Supplementary Note: Sequential edits to a minibinder against a plant leucine-rich repeat domain

The binder covered the C-terminal end of the target, where the last part of the repeat fold offers a short helix, the loops on either side of it, a strand and the tail of the chain. This surface is mostly nonpolar, with scattered threonines, exposed backbone and a few charged side chains. The target was the leucine-rich repeat-containing N-terminal plant-type domain-containing protein from Aegilops tauschii subsp. strangulata, possibly as a single domain. All structures and outcomes described here were computed by a structure prediction model, and none has been tested at the bench.

Target sequence: SGNAETDALMEIKAALDPSGRAPALASWSRGGDPCGRGDYFEGVSCDASGRVSVVSLQGRRLSGSVSPAVAMLPGLTGLYLHYNDLGGAIPRELGDLPDLAELYLGVNNLSGGIPVELGRLHRLQGTVLTTVY

Starting minibinder sequence: EKIKIFGLEIESKEELKKLINIVKKRLKEAPEEKKEKIKEVLDELEEVFKENKPNNPSVKKVYEKHEEEIESIILQYLREKYNKQQ

A model of the two together, with the target as the first chain:
């Protein structure tokens, strides 16, 4: 099966929601197909070739962190995690996503600087990296 | 309220000065068609810099008015900084 992306999504879930109680992530399970029909992997969309292309979880009261495992989704074009309570650093591994075009991390509790590796993202055009306290 | 731009919380004149210097560098290097908008951003940031408390709503207003331009400037800065580390 195409389980490398499922493995990555489960690692991403564990980081975003360490308590395991976020309702939005309850549908994320190893038994589901992130690109299949049905109600598995809420917030995940796939491209025409069946690869994960969008992870959209804005406003879900997530209180964990952004996992470097996001970089294990090589087809990712959009990552929307704004309006949560996420902490920790912005992972430098986001710079490894060759097609990332939109990266929304604002209105969280992220810390540290913006990694210089985000300069590798030649397709990145839509960003909201600001946080309003 | 504070706005964290480029991973920096703009809480002091030193931090605002850093952003201004990034914008100045971009103004010198940008294509001619972009210079007018970059100059407008620079002028407004320098006006806020003259205030006693530049890390307050005045910086937020400039950011909100010019969000697309400021984010583009920051992305270009990051691209250049990354290339220098190569």
């Amino acid at each position: 099966s195409g389980n490398a992306e499922t493995d990555a999504l489960m690692e991403i879930k564990a980081a975003l929601d360490p308590s395991g109680r976020a309702p939005a992530l309850a549908s994320w399970s190893r038994g589901g197909d992130p690109c299949g029909r049905g109600d598995y992997f809420e917030g995940v969309s796939c491209d025409a070739s069946g690869r994960v292309s969008v992870v959209s979880l804005q406003g879900r009261r997530l209180s964990g962190s952004v996992s470097p495992a996001v970089a294990m989704l090589p087809g990712l074009t959009g990552l929307y995690l704004h309006y949560n309570d996420l902490g920790g650093a912005i992972p430098r591994e986001l710079g490894d996503l060759p097609d990332l075009a939109e990266l929304y991390l604002g209105v969280n509790n992220l810390s540290g600087g913006i990694p210089v590796e985000l300069g590798r993202l030649h397709r990145l055009q839509g960003t909201v990296l600001t946080t309003v306290y | 309220e504070k706005i964290k731009i480029f991973g920096l919380e703009i809480e002091s004149k030193e931090e605002l000065k850093k952003l201004i210097n990034i914008v100045k560098k971009r103004l010198k290097e940008a294509p001619e068609e972009k210079k007018e908008k970059i100059k407008e951003v620079l002028d407004e940031l320098e006006e806020v810099f003259k205030e006693n408390k530049p890390n307050n709503p005045s910086v937020k207003k400039v950011y909100e008015k010019h969000e697309e331009e400021i984010e583009s400037i920051i992305l270009q800065y990051l691209r250049e900084k990354y290339n220098k580390q190569q």

In the starting model, the binder's N-terminal segment lay along the target's Ile114 and its tail from Thr130 to Tyr133. The binder's third helix ran over the target's helix (Val116 to Arg120) and the following stretch to Val128. Each mutant below was built on the incumbent, meaning the best design so far, and compared with it.

1. The first mutant carried one edit, Lys81 to Leu, in the binder's third helix. Lys81 had rested its side chain against the target's Val116. Predicted affinity was much higher, and the edit was carried forward. Leu81 covered the same valine, probably more favorably because both side chains are nonpolar. Elsewhere, the backbones of the binder's Phe6 and Gly7 gained hydrogen bonds to the target's Thr130 and Ile114, while the binder's Lys4 lost its contacts with Thr131 and Tyr133.

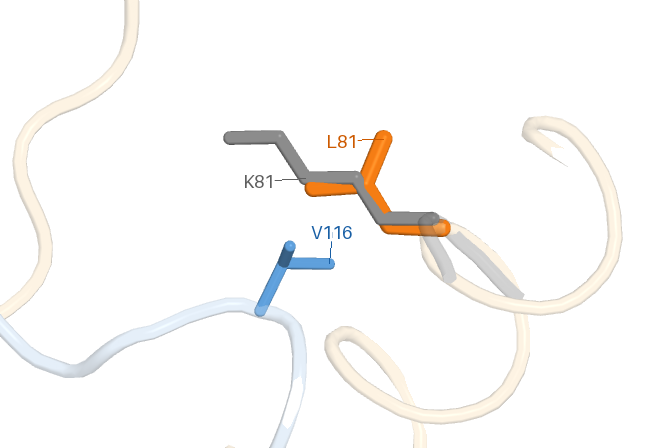
Close-up of Lys81 to Leu beside the target's Val116, with the old side chain in gray, the new one in orange and the target's residues in blue. These views use one predicted model apiece and draw its polar contacts as dashes; only those that persist from model to model count as bonds in the text.

2. Two edits were combined next, Phe6 to Thr and Tyr63 to Leu. Phe6 had made a backbone hydrogen bond to the target's Thr130, and Tyr63 had lain against the target's Thr130 and Tyr133. Computed binding went down sharply, so the incumbent stood. The binder shifted on the target, Thr6 only grazed Ile114, and Leu63 held no lasting contact. Loss of aromatic surface may have contributed, but the pair does not show which edit mattered more.

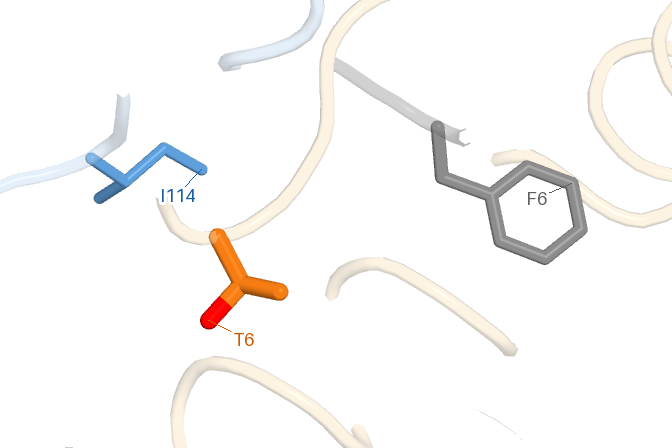
Close-up of Phe6 to Thr near the target's Ile114, with the old binder laid onto the new pose.

3. Tyr63 was then edited alone, to Pro. In the incumbent its ring still lay against the target's Thr130 and Tyr133. By the model, this mutant was less likely to bind, and Tyr63 was kept. Pro63 reached nothing steadily, and both the Phe6 backbone bond to Thr130 and the binder's Lys60 contact with Tyr133 disappeared. A likely reason is that proline lacks the aromatic ring and fits poorly within a helix.

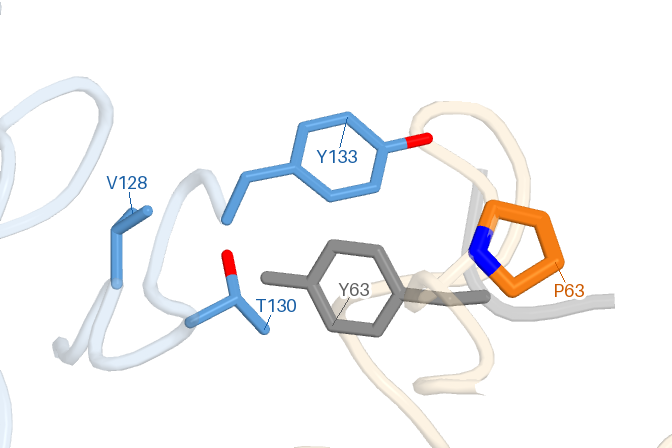
Close-up of Tyr63 to Pro near the target's Val128, Thr130 and Tyr133.

4. This mutant paired Phe6 to Met with Leu81 to Phe. The binder's Phe6 had held Thr130 through its backbone, and its Leu81 had covered the target's Val116. Predicted affinity was much lower, and neither edit was kept. The model gave no placement of the new side chains that could be trusted, so contacts cannot explain the drop or divide it between the edits.

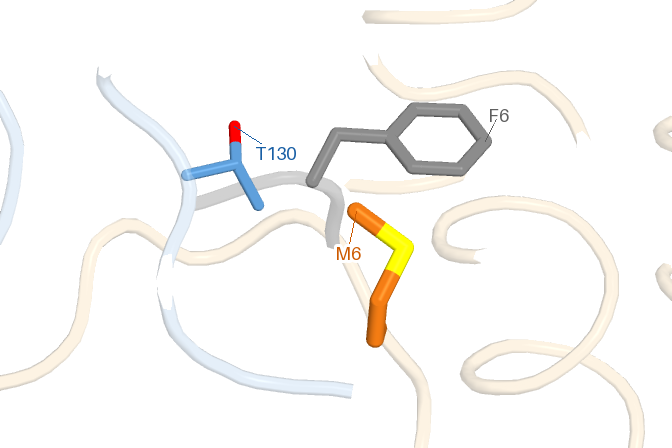
Close-up of Phe6 to Met near the target's Thr130, with the variant laid onto the earlier design's pose.

5. Glu64 to Ala and Leu81 to Glu were made together. Glu64 had only brushed the target's Tyr133, while Leu81 had sat firmly on Val116. The mutant was much less likely to bind, by the model, and the incumbent was unchanged. Glu81 now merely skimmed Val116, Ala64 had no steady contact, and the shifted binder lost the backbone bonds of Phe6 and Gly7. A charged side chain is probably a poor partner for valine, though the share owed to Ala64 is unknown.

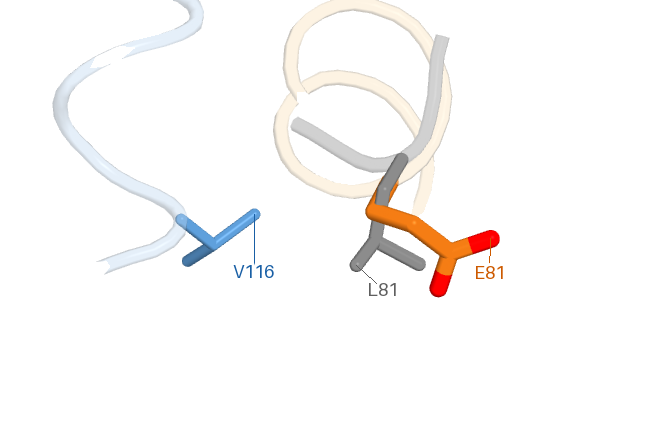
Close-up of Leu81 to Glu beside the target's Val116.

6. The next pair was Gly7 to Ser and Leu75 to Tyr. Gly7 had joined the target's Ile114 backbone to backbone, and Leu75 had nestled against the target's Leu124. Computed binding fell a long way, and both original residues stayed. With no reliable placement for Ser7 or Tyr75, the cause remains open.

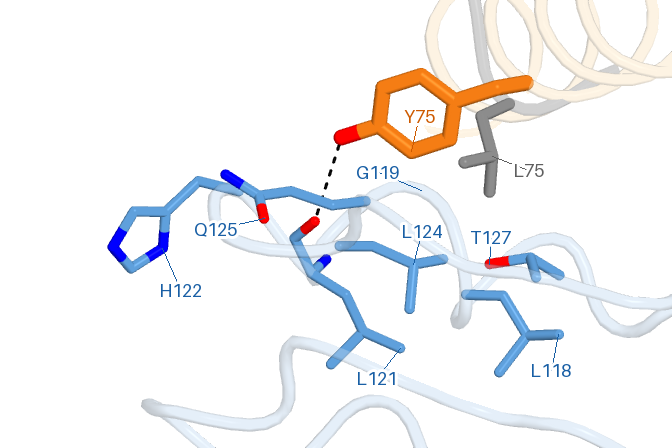
Close-up of Leu75 to Tyr, with the target's Leu118, Gly119, Leu121, His122, Leu124, Gln125 and Thr127.

7. Glu9 to Asn was tried alone. The binder's Glu9 had lain over the target's Gly112 and Gly113. Predicted affinity was lower, and Glu9 was retained. The binder moved, leaving Asn9 barely in reach of Thr131. Leu8 gained a backbone bond to Thr131, but those from Phe6 to Thr130 and from Gly7 to Ile114 were lost, which may account for the decline.

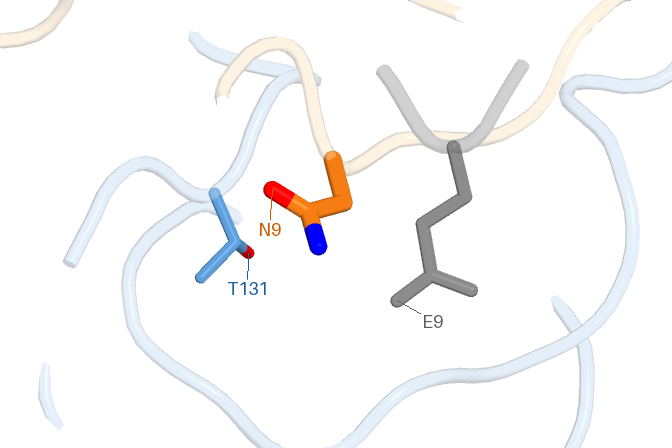
Close-up of Glu9 to Asn near the target's Thr131, with the old binder laid onto the new pose.

8. Two third-helix edits came together, Glu71 to Asn and Tyr82 to Trp. Glu71 had hydrogen-bonded along the target's Thr127 to Thr130 stretch. Tyr82 had covered Val116, Glu117, Gly119 and Arg120, with a hydrogen bond to Arg120. Predicted affinity was higher, and both edits entered the incumbent. Asn71 kept a side-chain bond to the backbone of Thr127, and Trp82 covered the same four residues without the bond to Arg120. Trp82's larger aromatic surface may have helped, but the two effects were not separated.

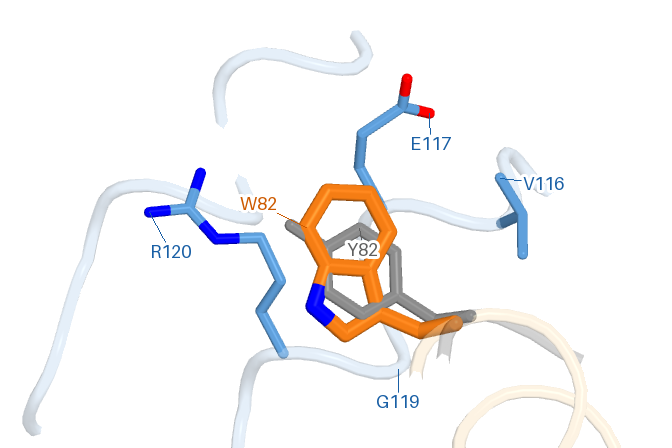
Close-up of Tyr82 to Trp over the target's Val116, Glu117, Gly119 and Arg120.

9. Phe6 to Leu was joined with Arg79 to Lys. Phe6 now only grazed the target's Ile114 and Tyr133. Arg79 lay on Gly119, and its side chain hydrogen-bonded to the backbone of Leu121 and Leu124. Computed binding went down sharply, and neither edit was carried on. No trustworthy placement emerged. Lysine keeps arginine's charge but has fewer hydrogen-bonding groups, a possible factor that the paired edit leaves unproven.

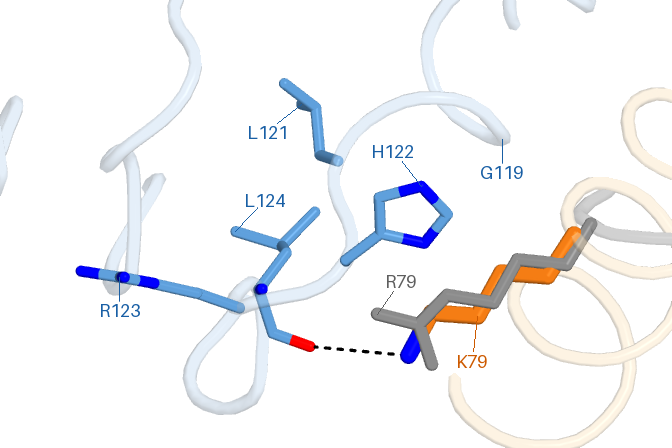
Close-up of Arg79 to Lys near the target's Gly119, Leu121, His122, Arg123 and Leu124.

10. Lys60 to Val was a single edit. The binder's Lys60 had rested on the target's Tyr133. By the model, the mutant was much less likely to bind, and Lys60 remained. Val60 met Val132 instead, but the binder shifted, losing the Gly7 bond to Ile114 and Glu9's contacts with Gly112 and Gly113. The new nonpolar contact evidently did not make up for these losses in the prediction.

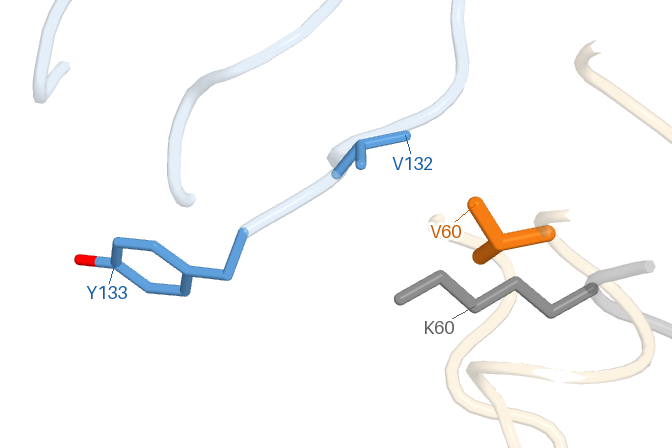
Close-up of Lys60 to Val near the target's Val132 and Tyr133.

11. The same position was then edited from Lys60 to Leu, again replacing the contact with Tyr133. Predicted affinity was much lower, and the incumbent held. Leu60 scarcely met Val132, and the binder shifted with the loss of the Gly7 bond and of Glu9's hold on Gly113. As with valine, a nonpolar side chain seemed unsuited to this spot.

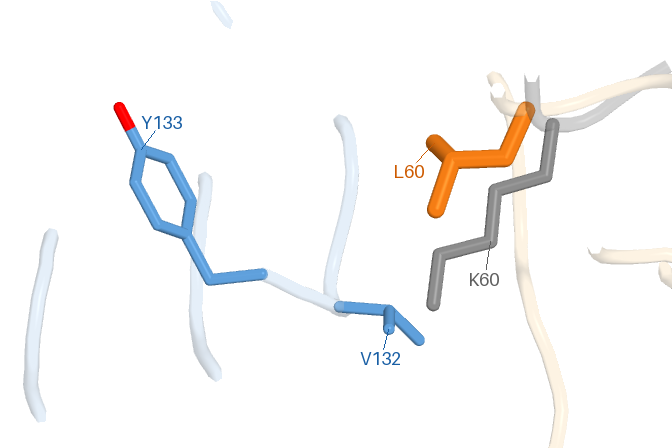
Close-up of Lys60 to Leu near the target's Val132 and Tyr133.

12. Leu78 to Phe and Arg79 to Gln were made together. Leu78 had lightly skimmed the target from Ile114 to Gly119, while Arg79 lay on Gly119 and bonded to the backbone of Leu121 and Leu124. Computed binding dropped steeply, and both edits were discarded. Phe78 actually made firmer contact with Ile114, Pro115 and Val116, but Gln79 kept only the bond to Leu121, and the Gly7 bond vanished. The lost hydrogen bonds may outweigh the added packing, though the edits cannot be judged apart.

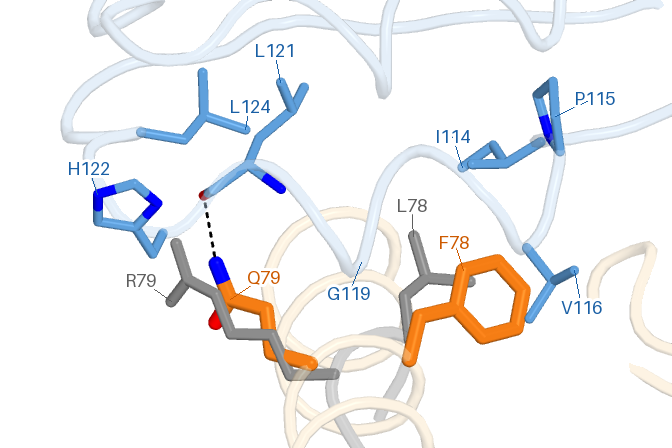
Close-up of Leu78 to Phe and Arg79 to Gln, with the target's Ile114, Pro115, Val116, Gly119, Leu121, His122 and Leu124.

13. Three edits were combined: Lys4 to Tyr, Lys18 to Leu and Lys60 to Glu. Neither Lys4 nor Lys18 had a steady target contact, and Lys60 rested on the target's Tyr133. The mutant was more likely to bind, by the model, and all three edits were carried forward. Tyr4 settled against Gly112, Gly113 and Val132, while Leu18 and Glu60 touched nothing steadily and Glu9 lost its contacts with the two glycines. Tyr4's new aromatic contact is a plausible contributor, but the edits were not tested singly.

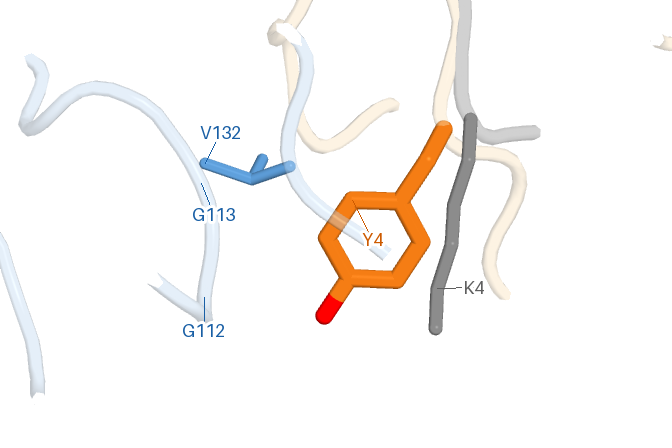
Close-up of Lys4 to Tyr against the target's Gly112, Gly113 and Val132.

14. Leu8 to Phe was edited alone. The binder's Leu8 had only brushed the target's Ile114. Predicted affinity was much lower, and Leu8 stayed. Yet Phe8 pressed more firmly on Ile114, and Tyr63 gained packing and a side-chain hydrogen bond at Thr130. The contacts therefore do not explain the loss.

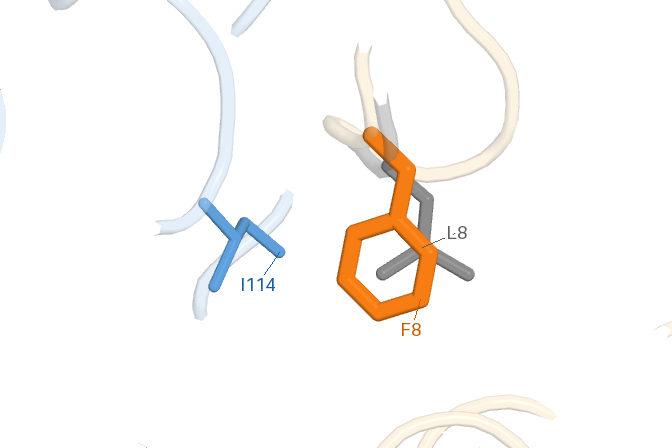
Close-up of Leu8 to Phe beside the target's Ile114.

15. Asn71 to Leu came next. The side chain of Asn71 had hydrogen-bonded to the backbone of the target's Thr127. Computed binding went down, and Asn71 was kept. Leu71 only grazed Thr127, Val128 and Leu129, although the binder's Tyr4 gained contact with Tyr133. Leucine's side chain cannot form hydrogen bonds, which probably explains part of the decline.

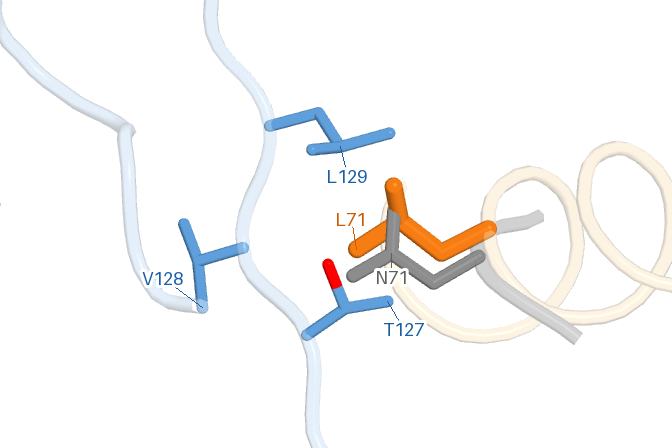
Close-up of Asn71 to Leu near the target's Thr127, Val128 and Leu129.

16. Asn71 was also edited to Lys, putting the same bond to Thr127 at stake. By the model, this mutant was much less likely to bind, and Asn71 remained. Lys71 had no dependable placement, so the contacts offer no explanation.

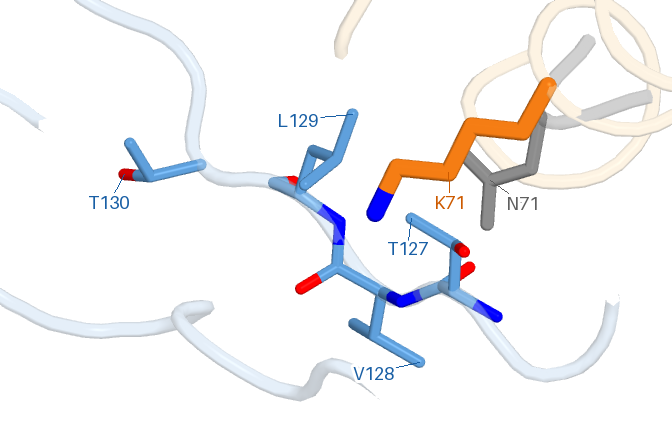
Close-up of Asn71 to Lys near the target's Thr127, Val128, Leu129 and Thr130, with the variant laid onto the earlier design's pose.

The overall best design was therefore the incumbent set by mutant 13, with Lys4 to Tyr, Lys18 to Leu, Lys60 to Glu, Glu71 to Asn, Lys81 to Leu and Tyr82 to Trp. Its predicted affinity was much higher than that of the starting design.

Final minibinder sequence: EKIYIFGLEIESKEELKLLINIVKKRLKEAPEEKKEKIKEVLDELEEVFKENKPNNPSVEKVYEKHEEEINSIILQYLRELWNKQQ

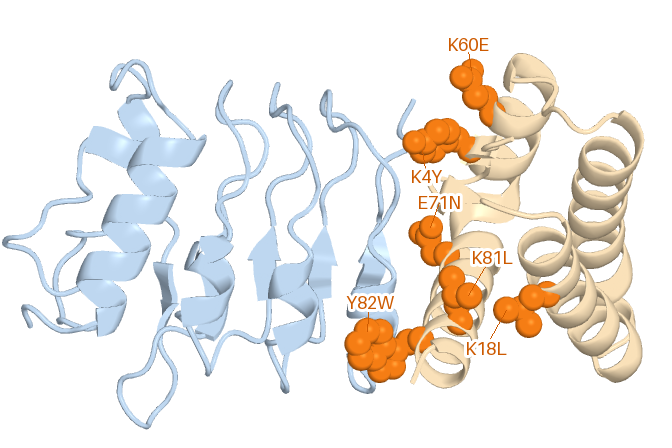
The whole final complex, with the target in pale blue, the binder in pale orange and the side chains that differ from the start as orange spheres.

What this target wants from a binder, as far as the predictions go, is a third helix that matches each patch of the surface in kind. They most clearly favored a nonpolar side chain at binder position 81, where leucine met the target's Val116; glutamate there accompanied a large loss, as did phenylalanine, each alongside another edit. Next to it, a broad aromatic at position 82 suited the target's helix, with tryptophan favored only as part of a pair. Position 71 favored a small polar side chain able to reach the backbone of Thr127, and both leucine and lysine did worse than asparagine.

Tyrosine at position 63 was worth keeping, since proline alone lowered predicted binding. Leu75 against Leu124, and Arg79 reaching the backbone of Leu121 and Leu124, belonged to the final interface, but their replacements were tested only in pairs. At the N-terminal segment, Tyr4 covered the target's Gly112, Gly113 and Val132, and the backbone of Gly7 held Ile114; the evidence for each is likewise indirect.

The predictions advise against valine or leucine at position 60 and phenylalanine at position 8. They also caution that added contact alone is a poor guide: several mutants gained packing yet were predicted to bind less well, often when the binder shifted or lost backbone hydrogen bonds.